Client: A loop histidine marks one end of the site I am targeting on bacterial GDP-mannose pyrophosphatase.

The target sequence is MPDAAPQRIGTRRAYHGRLLEVEVETLEAPDGRRFDLEIIRHPGAAAVVPLLSDPGADDPRVLLLRQFRHAAAARLWEIPAGVLEEGEEPLACARRELAEETGATARSIDHLTTFYTTPGFTDEQIHLFVATGIEVGEPSHEHDEFIEVQVVALREALTMIRDGTIVDGKSIVALLYLAGFRLGL

My starting minibinder, 69 residues long, is GPLSPEDERAERREIARRQLKVLKRMLEVLERDLARAEAKGASKAELKDLRDRIERIEDVIDRIEDFLS

How do they fit together?

Consultant: That histidine is H143. The binder's first helix runs from it across the target's hydrophobic L52, L63, V136 and V149, while the second faces the charged R107, E135 and E138. All structures and outcomes here come from computation, with none measured experimentally. Each step is compared with the parent, the best design so far.

Client: Binder M26, on the first helix, rests against target L52, L63 and V136. What does M26Y do?

Consultant: It is predicted to weaken binding greatly, and no reliable pose emerges. A rigid ring with a hydroxyl probably fits this hydrophobic patch poorly.

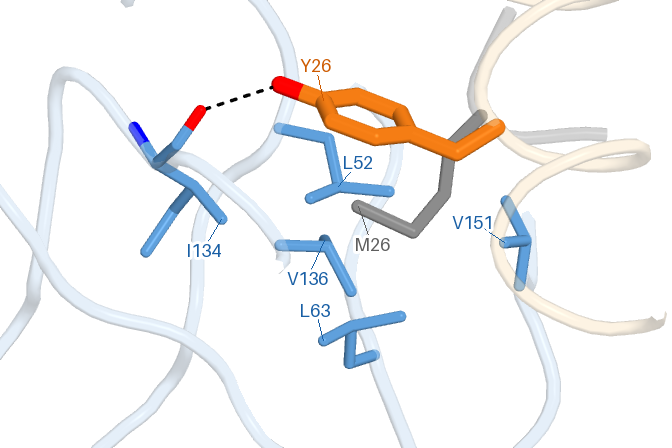
M26Y beside target L52, L63 and V136, with the old side chain gray, the new one orange and target residues blue. Only one of the repeated predictions is pictured each time, with dashes for its possible hydrogen bonds; a bond that most other predictions lack is treated as absent in the text.

Client: What about Q19R with R36K? Q19 lies against target P139, and R36 grazes target G56 and A57.

Consultant: Predicted binding is essentially unchanged, so the parent stays. R19 hydrogen-bonds to the target backbone at T102 and G137, and K36 brushes target D58. Elsewhere, binder V29 loses target L52, so gains and losses may cancel.

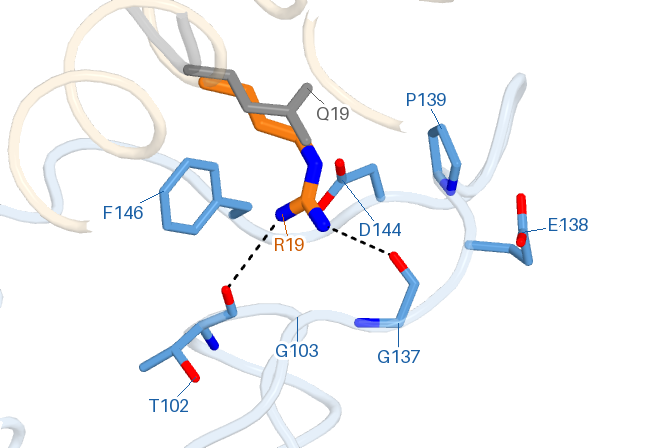
Q19R near target T102, G137 and P139.

Client: On the second helix, I57 sits against target V136. How does I57Q fare?

Consultant: This swap is expected to help, and it becomes the parent. Q57 only skims V136, but binder I64 now meets target P139. The helix may settle more favorably, though the contacts give no clear explanation.

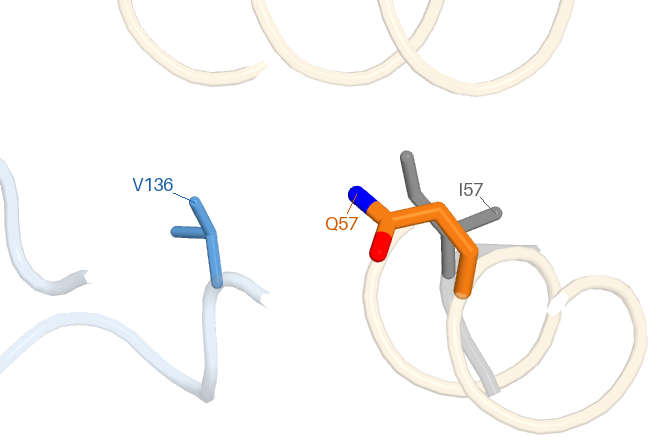
I57Q next to target V136.

Client: Binder R18 has only a glancing contact with target E148. What happens with R18E?

Consultant: It is expected to hurt. E18 finds no lasting partner, and its negative charge may be unwelcome near E148.

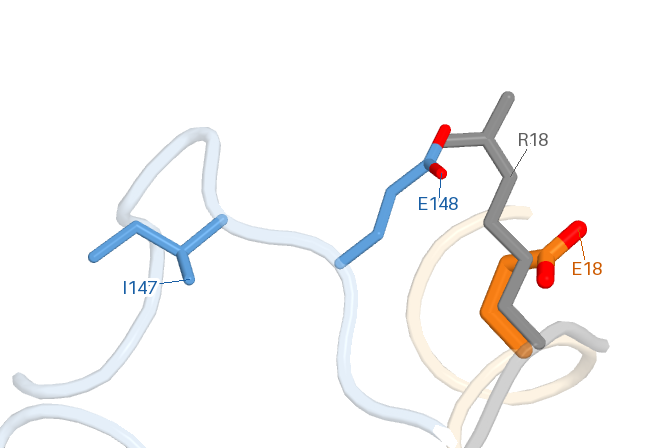
R18E with target I147 and E148.

Client: Binder R56 forms a salt bridge with target E135 but lies near the target's positive R107. And R56L?

Consultant: Much weaker binding is predicted, with no dependable pose. Leucine would remove the repulsion, but a positive, polar side chain beside E135 probably matters more.

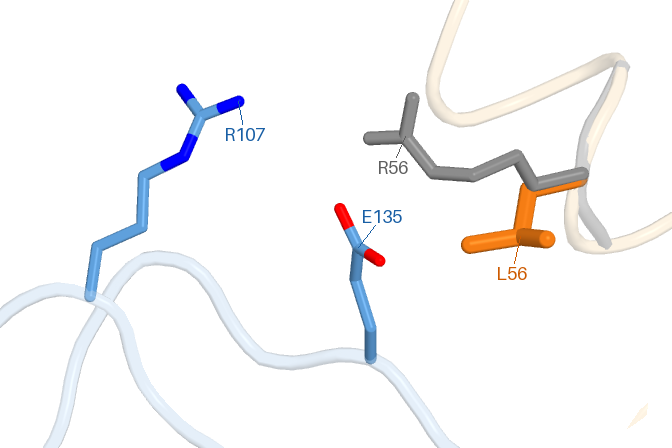
R56L laid onto the parent's pose, beside target R107 and E135.

Client: Farther along that helix, R63 pairs with target E138. What does R63V do?

Consultant: It is predicted to weaken binding sharply, and the binder cannot be placed with confidence. Valine cannot form the salt bridge and is a poorer helix former, and either could contribute.

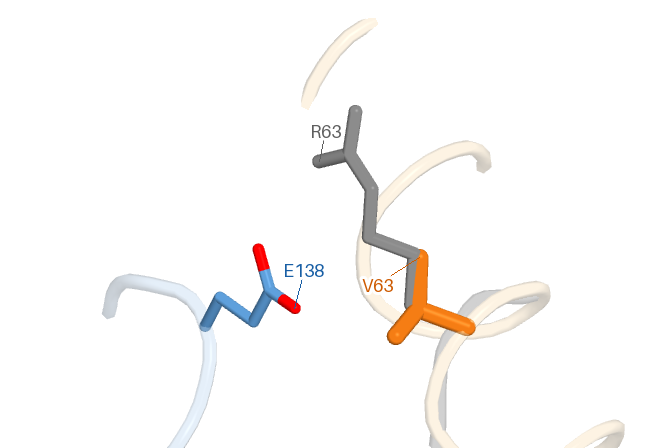
R63V opposite target E138.

Client: Back at binder R18, which just brushes target E148, what about R18Y?

Consultant: That is expected to hurt badly, leaving the pose uncertain. Since glutamate and tyrosine both fall short, arginine's charge may suit this acidic stretch of the target more than its slight contact suggests.

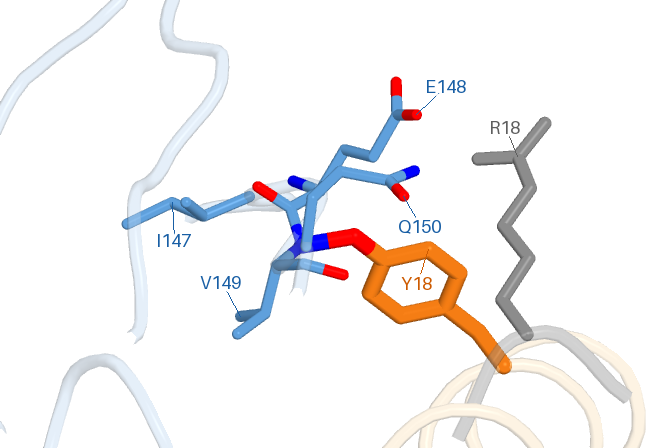
R18Y alongside target I147, E148, V149 and Q150.

Client: Suppose D33L and R53V go in together. D33 touches target S53, and R53 sits near the like-charged target R107.

Consultant: The pair is predicted to weaken binding severely, and gives no trustworthy pose. These positions may prefer polar side chains, but neither swap can be blamed alone.

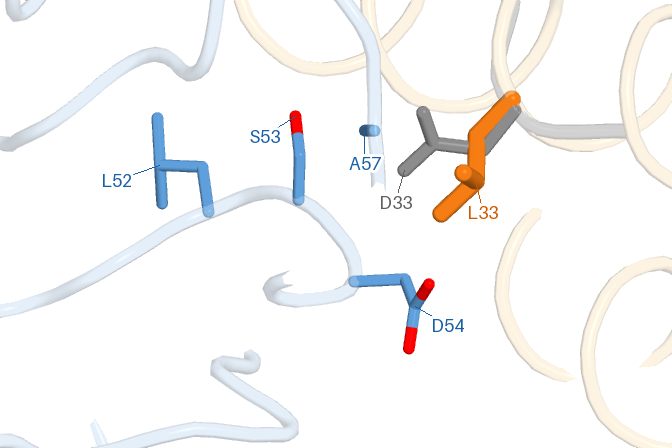
D33L laid onto the parent's pose, near target S53 and D54.

Client: On the first helix, R32 lies close to another arginine, the target's R61. What does R32E do?

Consultant: It is predicted to strengthen binding greatly, and joins I57Q in the parent. E32 makes a salt bridge with R61, so the likely reason is that repulsion has become attraction.

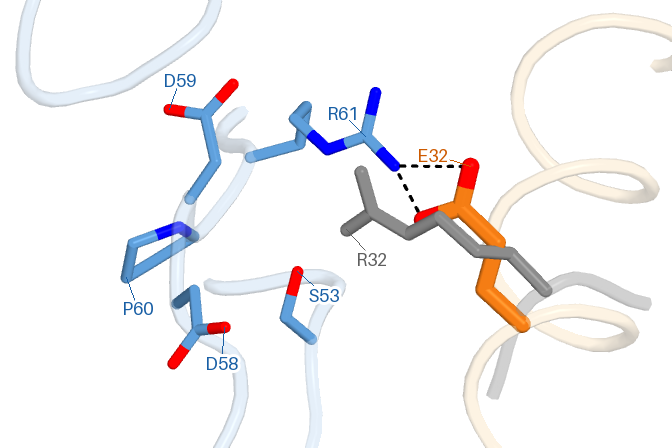
R32E with target D58, D59 and R61.

Client: What about R56K, where the arginine still bridges to target E135 near R107?

Consultant: Little change is expected, and the parent keeps arginine. K56 holds no steady contact with the target. Given leucine's result, positive charge here may matter more than a fixed salt bridge.

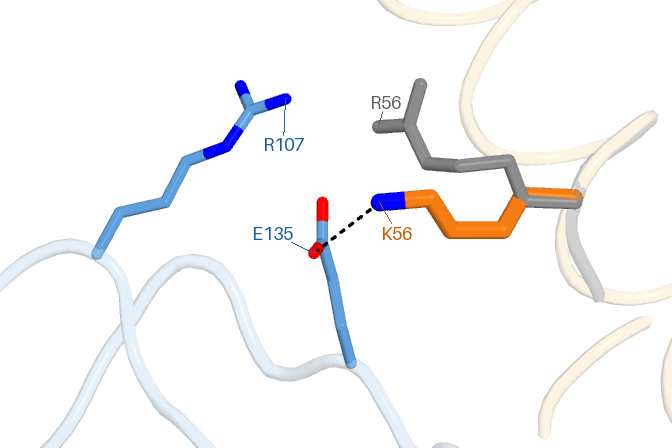
R56K near target R107 and E135.

Client: How about E11R with M26V? In this parent E11 has no stable contact, and M26 still meets target L52, L63 and V136.

Consultant: Together they are expected to help, and both are carried forward. R11 forms a salt bridge with target E145, while V26 keeps L52 and V136 but gives up L63. Binder I15 gains packing against target P139 and E145, and binder R18 hydrogen-bonds to the E145 backbone. A better hold on that loop may explain the gain, though neither swap is assessed alone.

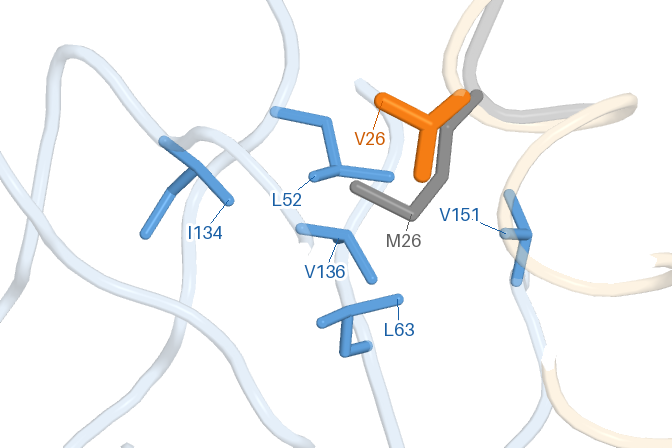
M26V among target L52, L63 and V136.

Client: On the second helix, D49 has a salt bridge to target R107. What does D49W do?

Consultant: Weaker binding is predicted. Tryptophan lies against R107, and that packing apparently fails to repay the lost charge pair.

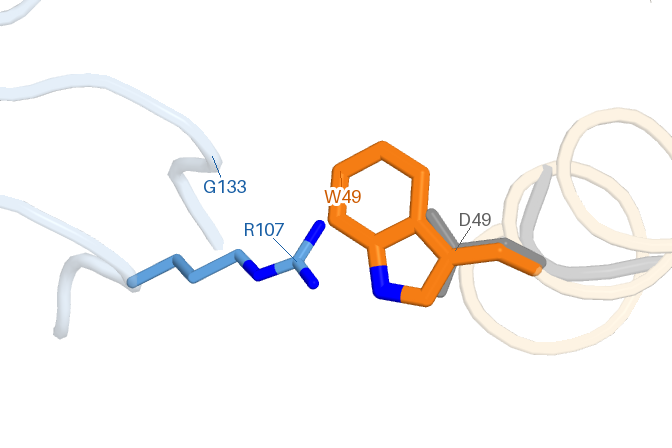
D49W beside target R107 and G133.

Client: And D49Y, replacing the same partner of target R107?

Consultant: Predicted binding holds about level, so aspartate stays. Tyrosine also rests on R107, which suggests the salt bridge is replaceable. Its smaller, hydroxyl-bearing ring may fit more easily than tryptophan's.

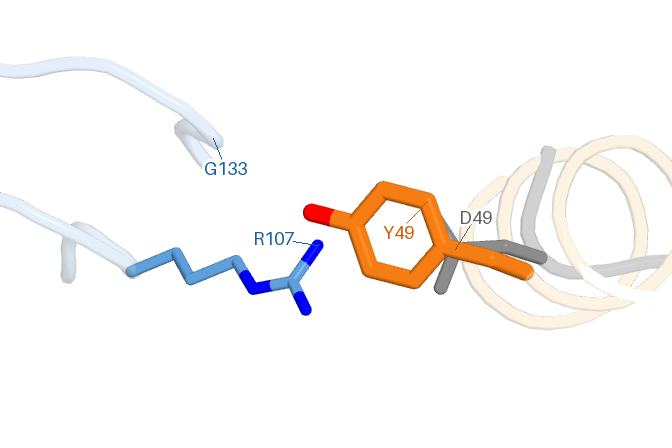
D49Y beside target R107 and G133.

Client: Binder V29 nestles against target L52, S53 and R61. How does V29M fare?

Consultant: It is expected to hurt. M29 retains L52 and R61 but loses S53. Binder V26 also loses target V136, and binder D33 loses its S53 packing and its hydrogen bond to target D54. The longer side chain probably nudges its neighbors away.

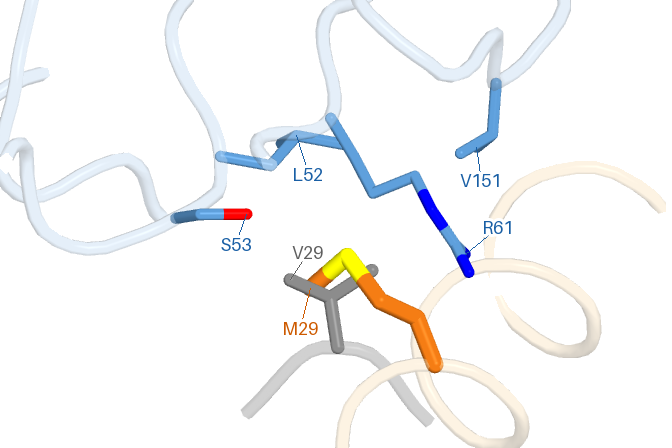
V29M among target L52, S53 and R61.

Client: Binder D33 touches target S53 and D54, bonding to the D54 backbone despite their shared charge. What about D33I?

Consultant: This step is predicted to weaken binding. I33 keeps only S53, while binder V29 loses target L52 and S53, and binder R36 loses target A57. Aspartate's hydrogen bond may hold the helix against this loop, outweighing the repulsion.

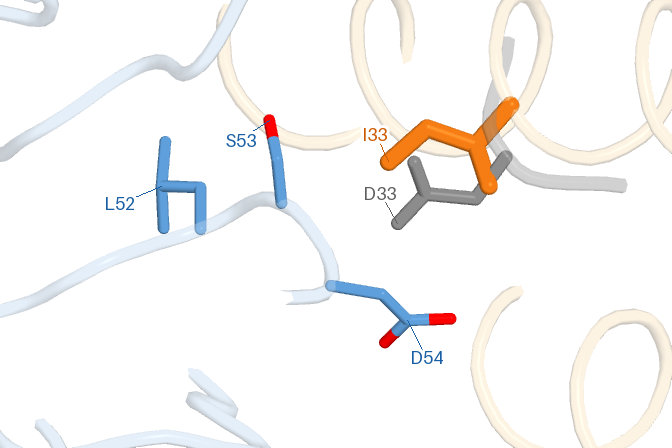
D33I next to target L52, S53 and D54.

Client: What if V29L comes with R56E? V29 contacts target L52, S53 and R61, and R56 pairs with target E135.

Consultant: The combination is expected to hurt greatly, and yields no convincing pose. Leucine may crowd position 29, and glutamate would face the negative E135. Both ideas fit earlier steps, but their effects cannot be separated.

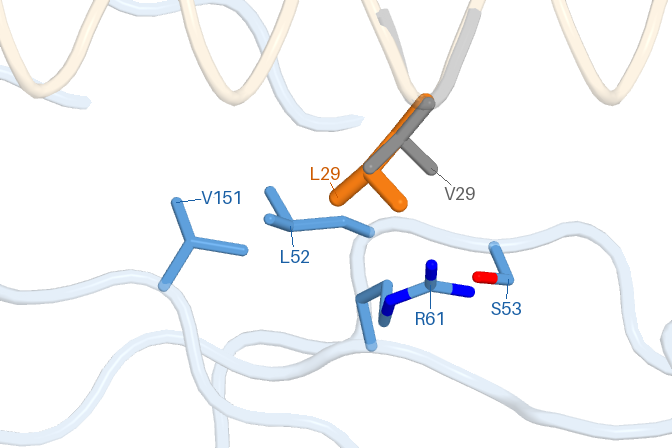
V29L laid onto the parent's pose, near target L52, S53 and R61.

Client: And V22I with V29K? V22 lies on target V149, and V29 on target L52, S53 and R61.

Consultant: Binding is predicted to be far weaker, with no settled pose to inspect. Lysine would bring a long, positive side chain near R61, a plausible cause, although V22I may contribute.

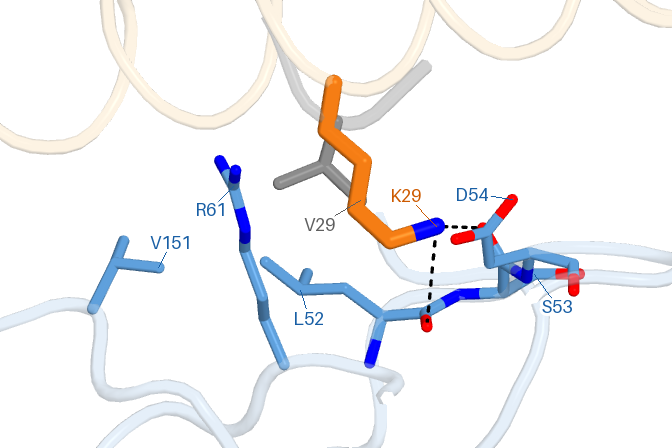
V29K with target L52, S53, D54 and R61.

Client: What about V22Y with D33Y? V22 meets target V149, and D33 holds target S53 and D54.

Consultant: They are predicted to weaken binding by a wide margin. Y22 reaches target L63, V136 and V149 and bonds to the T102 backbone, while Y33 keeps only S53. Meanwhile, binder R11 loses its bridge to target E145, I15 loses target P139, and Q19 loses its bond to T102. The rings may win local contacts at the cost of shifting the whole helix.

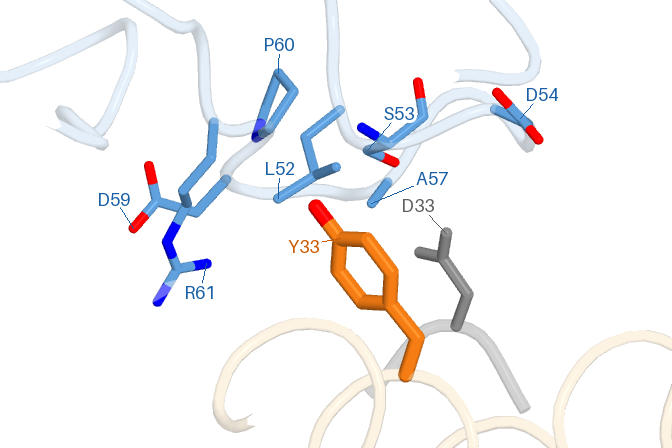
D33Y near target S53, D54 and R61.

Client: Which design ranks highest overall?

Consultant: The one carrying E11R, M26V, R32E and I57Q. It is predicted to bind far more strongly than the start, and its interface is modelled with confidence. In that model, Q57 lies against target E135 and hydrogen-bonds to the V136 backbone.

Its sequence is GPLSPEDERARRREIARRQLKVLKRVLEVLEEDLARAEAKGASKAELKDLRDRIERQEDVIDRIEDFLS

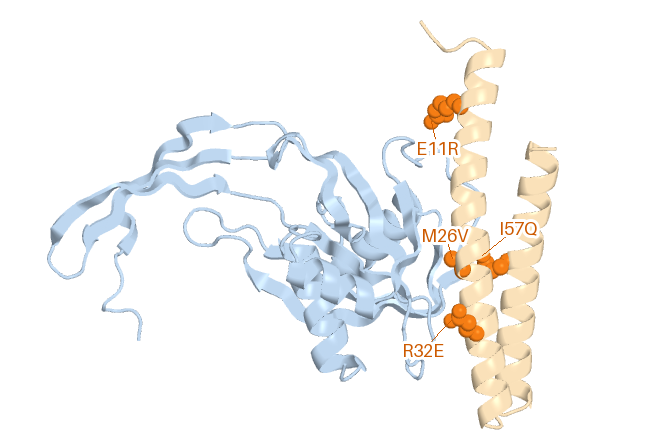
The whole final complex, with the target pale blue, the binder pale orange and side chains that differ from the start as orange spheres.

Client: So what does this target want from a binder?

Consultant: The predictions favor a compact hydrophobic center on the first helix, with V22, L23, V26 and V29 covering target V149, V136 and L52. Around it they favor complementary charges: E32 for target R61, R63 for target E138, arginine or lysine at 56 near target E135, and R18 by the target's acidic E145 and E148. R11 also pairs with E145, though its benefit appears only together with V26. Polar side chains that reach the target backbone suit binder positions 33 and 57, and position 49 accepts aspartate or tyrosine against target R107.

They disfavor tyrosine at binder position 26, longer side chains at 29, hydrophobic replacements at 33, tryptophan at 49, arginine at 32, and loss of the positive charge at 18, 56 or 63.